# Mutating a minibinder against replication factor A protein 3

The target is replication factor A protein 3 from the Elliptochloris clade, the small subunit of a complex that binds single-stranded DNA. The sequence used may be one domain of the protein.

Target sequence: MALSTPDPRVNFSLLERFVGQRVCLVGRVEDTASNFATVLAADGGKVKVKLSRPADFDSSFVEFIGTVDAPNQITEIDRTSFGNTFELSTYNELCKLSCGEHGVIFA

The site centres on a target helix bearing T90, Y91, E93, L94 and L97. On one side lie F82, F86 and E87. On the other are H102 and the hydrophobic tail residues V104, I105 and F106, with P6 and R9 close by.

Starting binder, 65 residues: QSLIERFKKVDLDSKEAVRDFVKEILGEFRGKISPDDIEAVKKFLDKADLQILRIIIKDFLKRLQ

This is the structural model for those sequences.
Amino acid sequence: MALSTPDPRVNFSLLERFVGQRVCLVGRVEDTASNFATVLAADGGKVKVKLSRPADFDSSFVEFIGTVDAPNQITEIDRTSFGNTFELSTYNELCKLSCGEHGVIFA
Amino acid sequence: QSLIERFKKVDLDSKEAVRDFVKEILGEFRGKISPDDIEAVKKFLDKADLQILRIIIKDFLKRLQ
Repeated sequence: MALSTPDPRVNFSLLERFVGQRVCLVGRVEDTASNFATVLAADGGKVKVKLSRPADFDSSFVEFIGTVDAPNQITEIDRTSFGNTFELSTYNELCKLSCGEHGVIFA
Repeated sequence: QSLIERFKKVDLDSKEAVRDFVKEILGEFRGKISPDDIEAVKKFLDKADLQILRIIIKDFLKRLQ
């Protein structure tokens, strides 16, 4: 896992803040192509994930570590399966706490 | 007494145990962060499920390393 500082946990709205930086995106994989997956982020935005591995997902919810290319796209560095159930709405609150209003606690 | 050693004793299958440990960690930040920030996190912890609580602990432990 990350070494000394965790990667920022982001939803769709937060991506623009982190263009060029490594982030942690958790979401529901909703569509795949050979090079991309469409991932439903915790706030309901859809993120295009440029895949570094085959689109052989074994669960609906996946944690991606990746670099933000654009406000709607990341390039995958790594993935971790989170299973087929996950509380995205509650996770969205974690994203907002860690990156926004109360980020000093999580930074 | 390190937080890592206390973490090893936490029953990770108990939502109450994990939540209590996270709240204990927040107490160590009292005086360094605003009371509004602490209260917002406490309210969130009361509704977070076990899976999300485990994520929070893992992220926090990375900061200690």

The binder met this surface mainly through helices 3 and 4. Each candidate was made from, and compared with, the best design so far, called the parent. All structures and binding changes were computed from predicted interfaces, and none was measured. Residues below are the binder's unless labelled as the target's.

## Candidate 1: L3F, D37G and K62L

L3 in helix 1 had no lasting contact with the target. D37 in helix 3 hydrogen-bonded to target H102 and lay against I105, while K62 in helix 4 grazed target S4 and P6.

Together the mutations were predicted to improve binding. F3 stayed off the interface and G37 gave up the hydrogen bond, but L62 rested against target S4 and P6, with a backbone hydrogen bond to S4. F29 also reached target V104 and I105. Added nonpolar contact may have helped, though no single mutation can be credited. This became the parent.

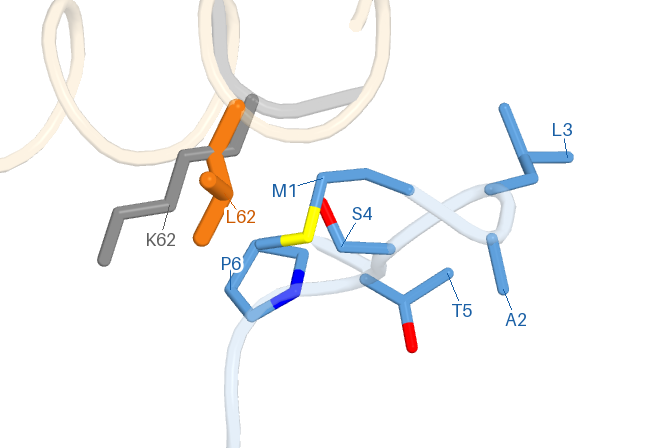
K62L beside target S4, T5 and P6, with the old side chain gray, the new one orange and target residues blue. Here and below, any dashes link polar atoms that lie close in one sampled model; only those that persist from model to model count as bonds in the text.

## Candidate 2: I33L, F44Y and I55S

I33, in a loop, touched target I105. F44 in helix 3 covered target T90, E93, L94 and L97, and I55 in helix 4 nestled among target R9, F82, F86 and Y91.

The result was a large predicted loss. L33 and Y44 kept their neighbours, and Y44 added a hydrogen bond to the target T90 backbone. S55 hydrogen-bonded to target E63 but left the aromatic cluster. Uncovering those rings is a plausible cause, although the mutations were not separated.

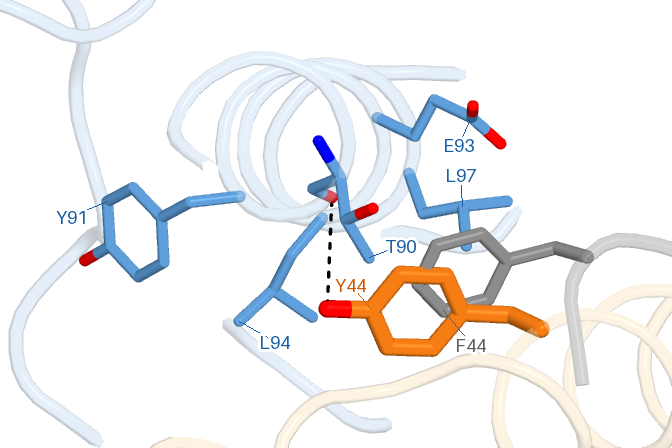
F44Y with target T90, Y91, E93, L94 and L97.

## Candidate 3: D36E

D36 in helix 3 had no regular partner on the target. Lengthening it left predicted binding essentially unchanged. E36 kept the charge and also found no partner, which probably explains the indifference.

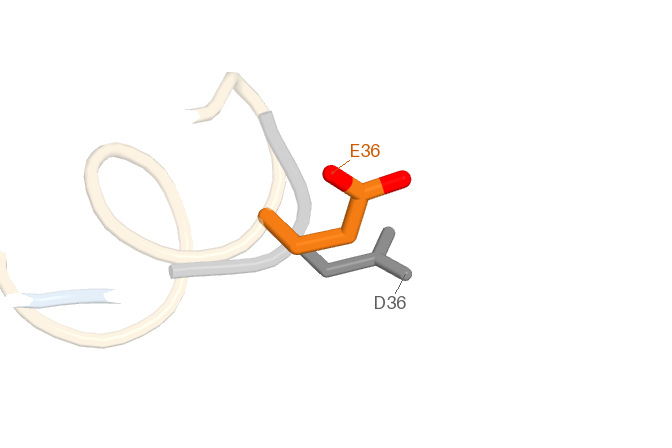
D36E, with no target residue near enough to draw.

## Candidate 4: L62N

L62 lay against target S4 and P6 and made a backbone hydrogen bond to S4. With asparagine, the design was about as likely to bind, by the model. N62 only brushed target S4, suggesting that leucine's contacts here contributed little.

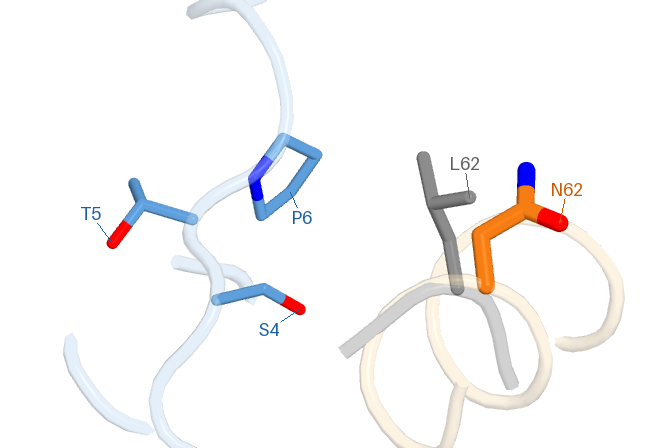
L62N near target S4, T5 and P6.

## Candidate 5: F44L

The ring of F44 spanned target T90, E93, L94 and L97. Replacing it with leucine gave a predicted gain.

L44 touched only the nonpolar pair, target L94 and L97. Elsewhere, A40 reached target L97, I52 reached target E87, and S34 hydrogen-bonded to the target H102 backbone, while L26 and F29 lost their hold on the target's tail. The smaller side chain may have let helix 3 settle more comfortably. This candidate became the parent.

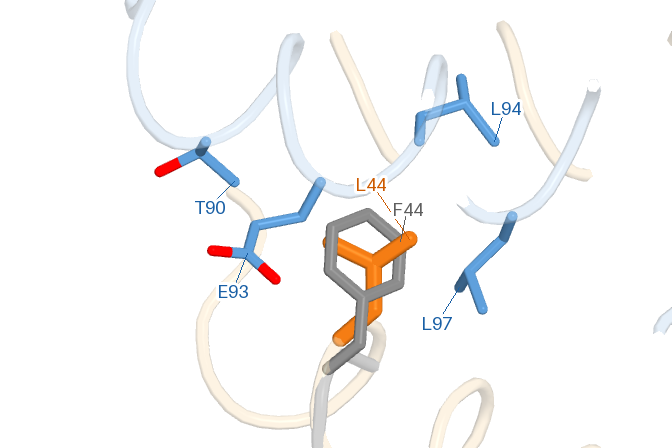
F44L facing target T90, E93, L94 and L97.

## Candidate 6: R63S

R63, near the end of helix 4, leaned on target P6 and F106. The serine variant was predicted to bind worse. S63 made only glancing contacts and no longer met target F106, so it was probably too short to fill this space.

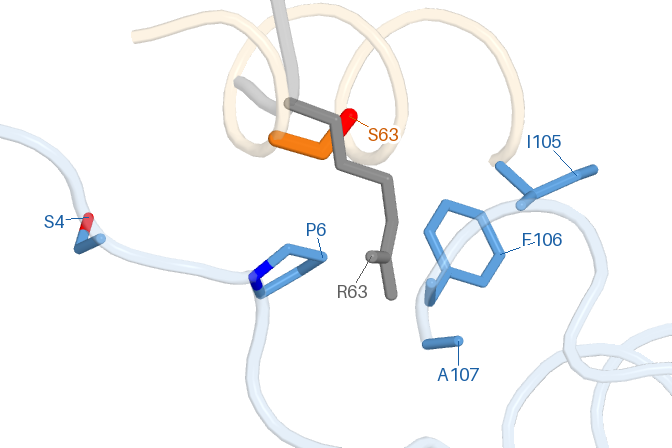
R63S among target S4, P6, I105, F106 and A107.

## Candidate 7: L44K, A48G and Q65Y

L44 sat against target L94 and L97. A48, in the loop after helix 3, skimmed target T90, and the terminal Q65 had no persistent contact.

The combination was predicted to impair binding severely, and the model could not place the binder reliably. A charge against the target's leucines could be costly, as could a loop loosened by glycine, but neither was tested alone.

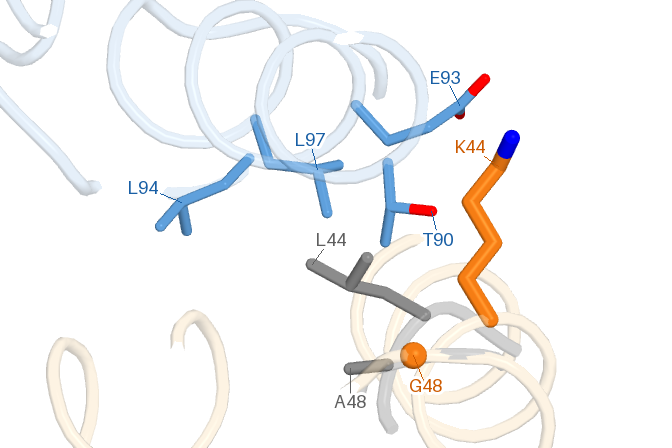
L44K and A48G laid onto the parent's pose, with target T90, E93, L94 and L97.

## Candidate 8: F60Y

F60 in helix 4 rested against target F106. Adding a hydroxyl made a poorer predicted binder. Y60 lost its contact with the target, and a new salt bridge from K58 to target E63 did not compensate. The polar group may be hard to accommodate beside the hydrophobic tail.

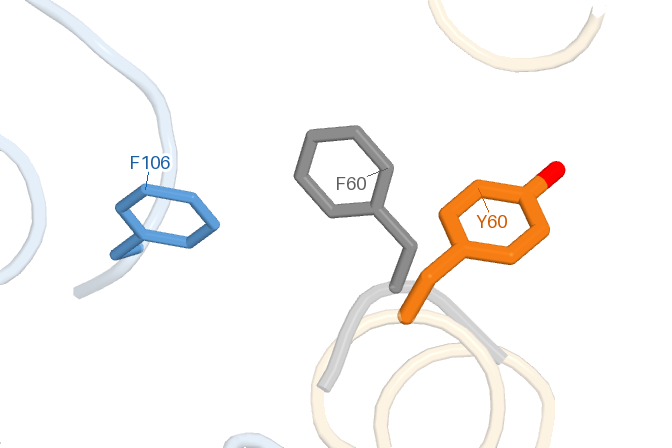
F60Y next to target F106.

## Candidate 9: L62H

In this parent, L62 touched target P6. Histidine made no appreciable difference to predicted binding. H62 kept that contact, consistent with an edge position that accepts polar and nonpolar side chains alike.

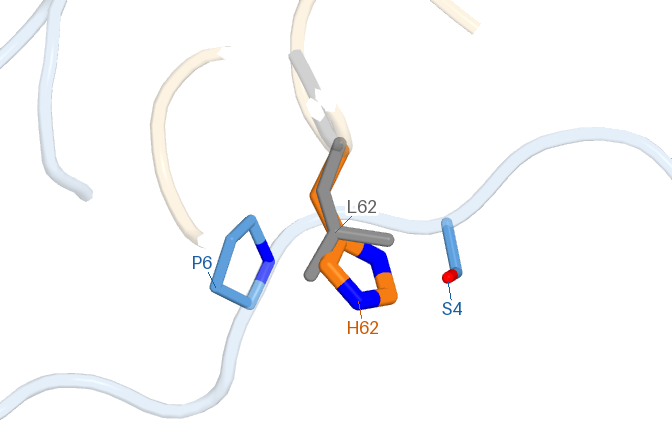
L62H beside target S4 and P6.

## Candidate 10: L61I

L61 in helix 4 did not engage the target. Its isomer, isoleucine, was predicted to improve binding. I61 did not engage the target either, so the contacts offer no explanation, though a shift in the binder's internal packing is possible. This became the parent.

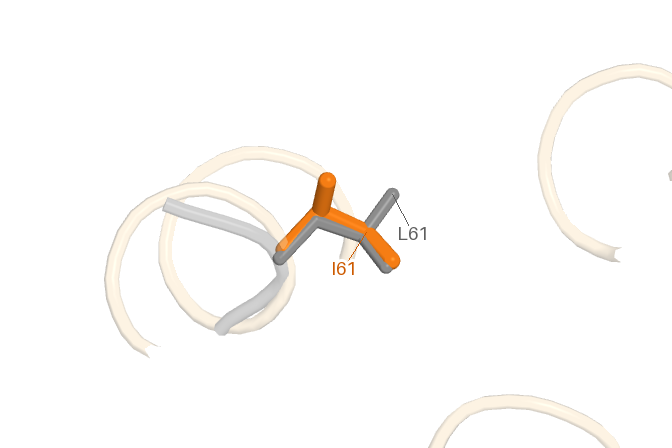
L61I, with no target residue within drawing range.

## Candidate 11: L62Y

L62 still lay against target P6. With tyrosine in its place, predicted binding stayed level. Y62 spread across target S4, T5 and P6, so extra coverage of this loop apparently earned nothing.

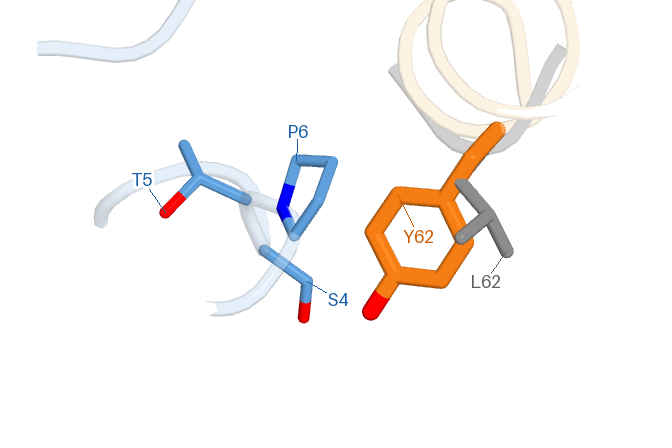
L62Y alongside target S4, T5 and P6.

## Candidate 12: A48W, D49K and I52Q

A48 lightly touched target T90, and its loop neighbour D49 sat near the like charge of target E87. I52 in helix 4 was surrounded by target F86, E87, T90 and Y91.

This candidate was far less likely to bind, by the model, and no trustworthy arrangement of the complex emerged. Lysine might have been expected to suit target E87, but any benefit could have been swamped by tryptophan's bulk or by a polar glutamine against the aromatic rings. The individual effects remain unknown.

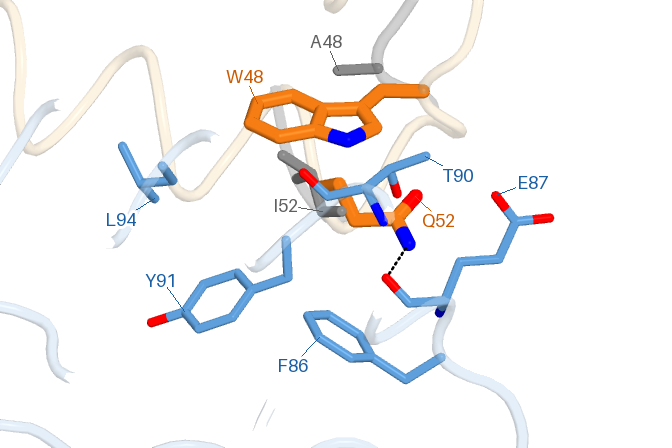
I52Q and A48W with target F86, E87, T90, Y91 and L94.

## Candidate 13: R63S

In the current parent, R63 touched target P6 and F106 and hydrogen-bonded to the target I105 backbone. Serine again brought a predicted loss. S63 retained only target P6, and the salt bridge from K47 to target E93 also disappeared. The repeat supported a need for reach at position 63.

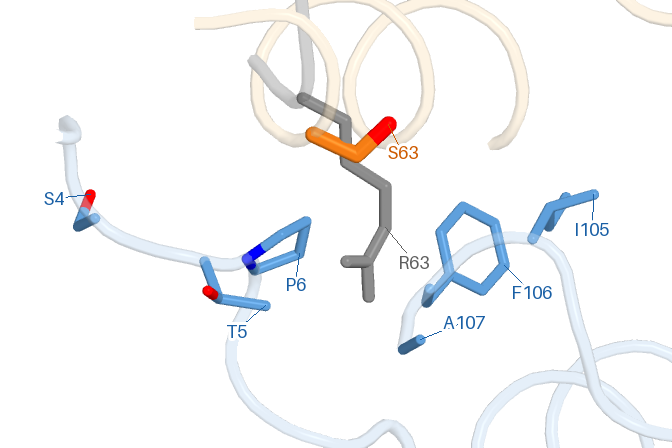
R63S near target S4, T5, P6, I105, F106 and A107.

## Candidate 14: L44P

L44 contacted target L94 and L97 from within helix 3. The proline variant was predicted to bind far worse. P44 touched target E93 instead of the leucines, and K47 lost its salt bridge to that glutamate. Proline lacks a backbone NH, so it probably disturbed the helix as well as removing the hydrophobic contact.

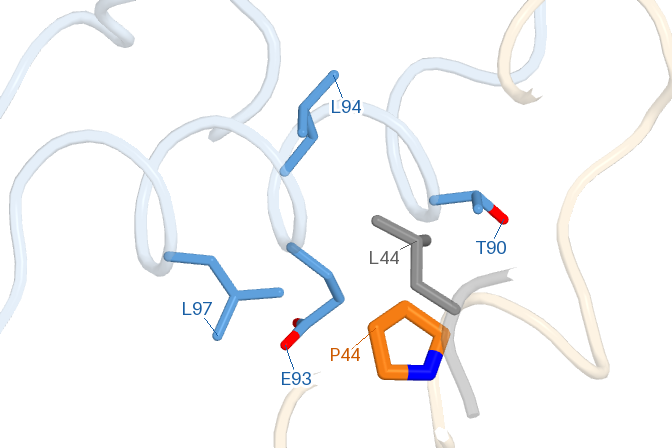
L44P opposite target T90, E93, L94 and L97.

## Candidate 15: D36E

D36 now just grazed target H102. Glutamate was once more neutral for predicted binding. E36 made firmer contact with that histidine, but this peripheral interaction seemed to matter little.

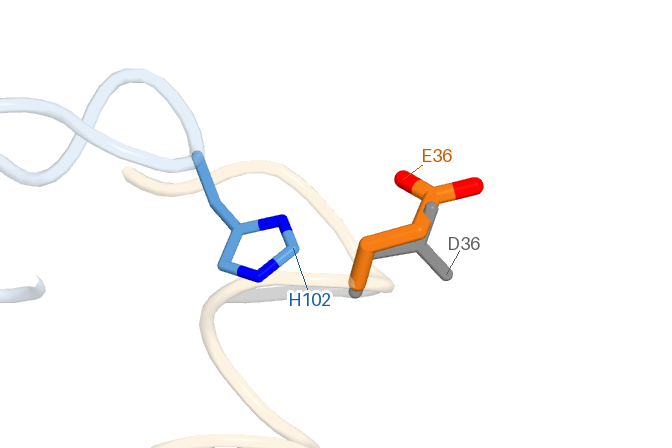
D36E beside target H102.

## Candidate 16: R63Y

R63 lay against target P6 and F106, with its hydrogen bond to the target I105 backbone. The tyrosine variant was predicted to bind about equally well. Y63 lost the hydrogen bond but touched target T5 and F106. Taken with the serine results, this suggests that enough size to reach target F106 mattered more than positive charge.

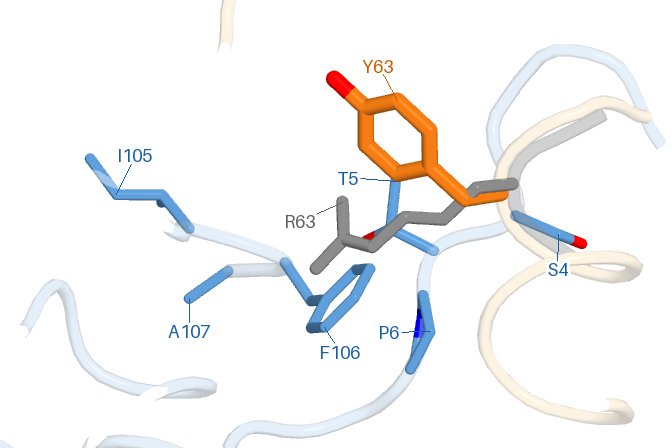
R63Y among target S4, T5, P6, I105, F106 and A107.

## Candidate 17: L44V

L44 bridged target L94 and L97. Shortening it to valine was predicted to impair binding. V44 reached target L97 alone. Valine is also less suited to helices, so both length and backbone preference may explain why shrinking beyond leucine was unhelpful.

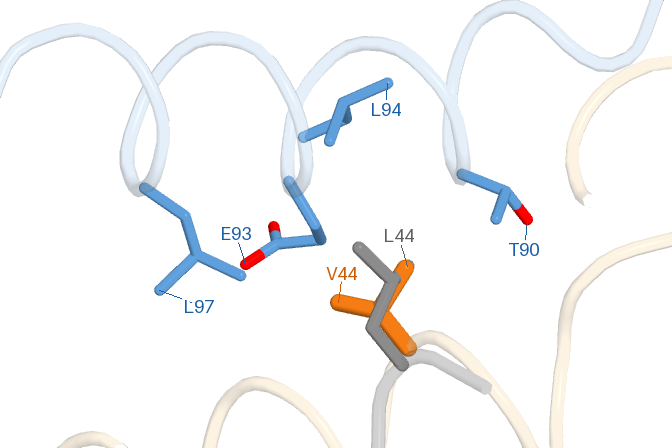
L44V facing target T90, E93, L94 and L97.

## Candidate 18: Q65H

Q65, at the binder's C-terminus, had no consistent target partner. Histidine there gave a poorer predicted binder. H65 merely brushed target L3, which does not account for the loss.

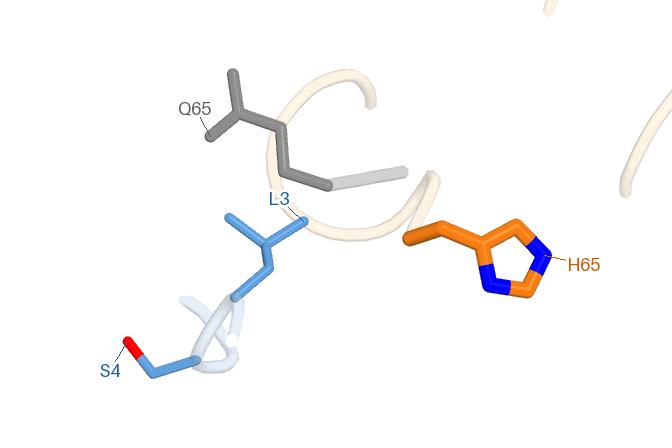
Q65H near target L3 and S4.

## Candidate 19: V41T

V41 in helix 3 made faint contact with target L97, V104 and I105. Threonine left the binding prediction much as it was. T41 still grazed target L97, and its similar shape probably sufficed at so loosely engaged a position. The parent was retained.

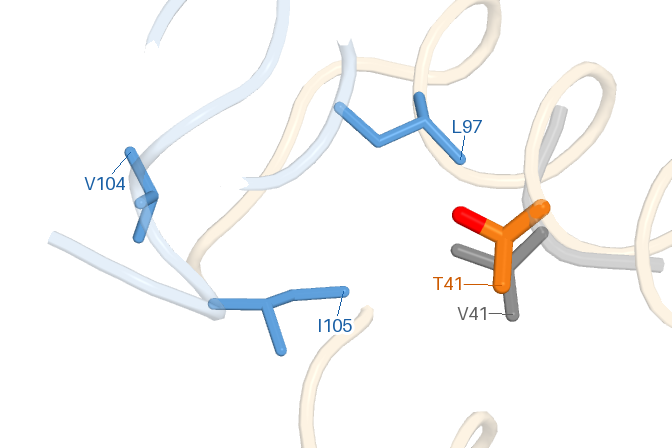
V41T with target L97, V104 and I105.

## The resulting design

Candidate 10 was the best overall, carrying L3F, D37G, F44L, L61I and K62L. It was predicted to bind far better than the starting design, with a confidently modelled interface.

Final binder: QSFIERFKKVDLDSKEAVRDFVKEILGEFRGKISPDGIEAVKKLLDKADLQILRIIIKDFILRLQ

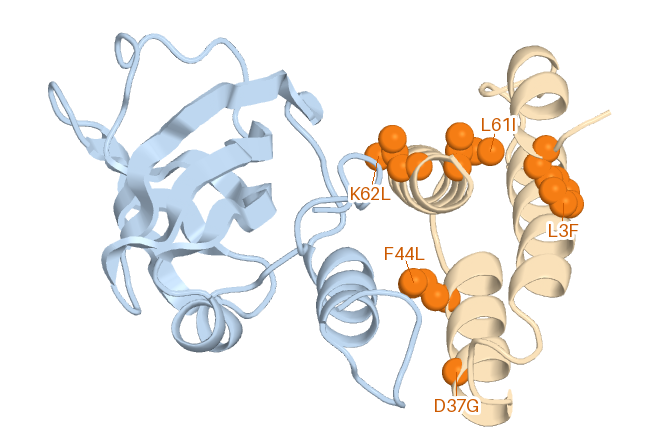
The final complex, with the target pale blue, the binder pale orange and side chains that differ from the start as orange spheres.

## What this target wants from a binder

The predictions favor a hydrophobic face on helices 3 and 4. Position 44 did best with leucine against target L94 and L97, where phenylalanine, valine and especially proline were poorer. I52 and I55 cover target F86 and Y91, and I56 meets target L94. Keeping these nonpolar looks prudent, although the large predicted losses with polar residues at 52 and 55 came alongside other mutations.

Near the target's tail, the predictions favor phenylalanine over tyrosine at 60, and a large side chain at 63, either arginine or tyrosine, over serine. Around the core, K47 pairs with target E93, D59 pairs with target R9, and Q51 hydrogen-bonds to the target F82 backbone, though none of these was mutated.

Positions 36, 41 and 62 tolerated the substitutions tried. Isoleucine at 61 and glutamine at 65 were preferred for reasons the contacts did not reveal. Overall, the predictions favor well-fitted coverage of the target's hydrophobic patches over added contacts at the rim, and they argue against shortening the central side chains or breaking the helix that carries them.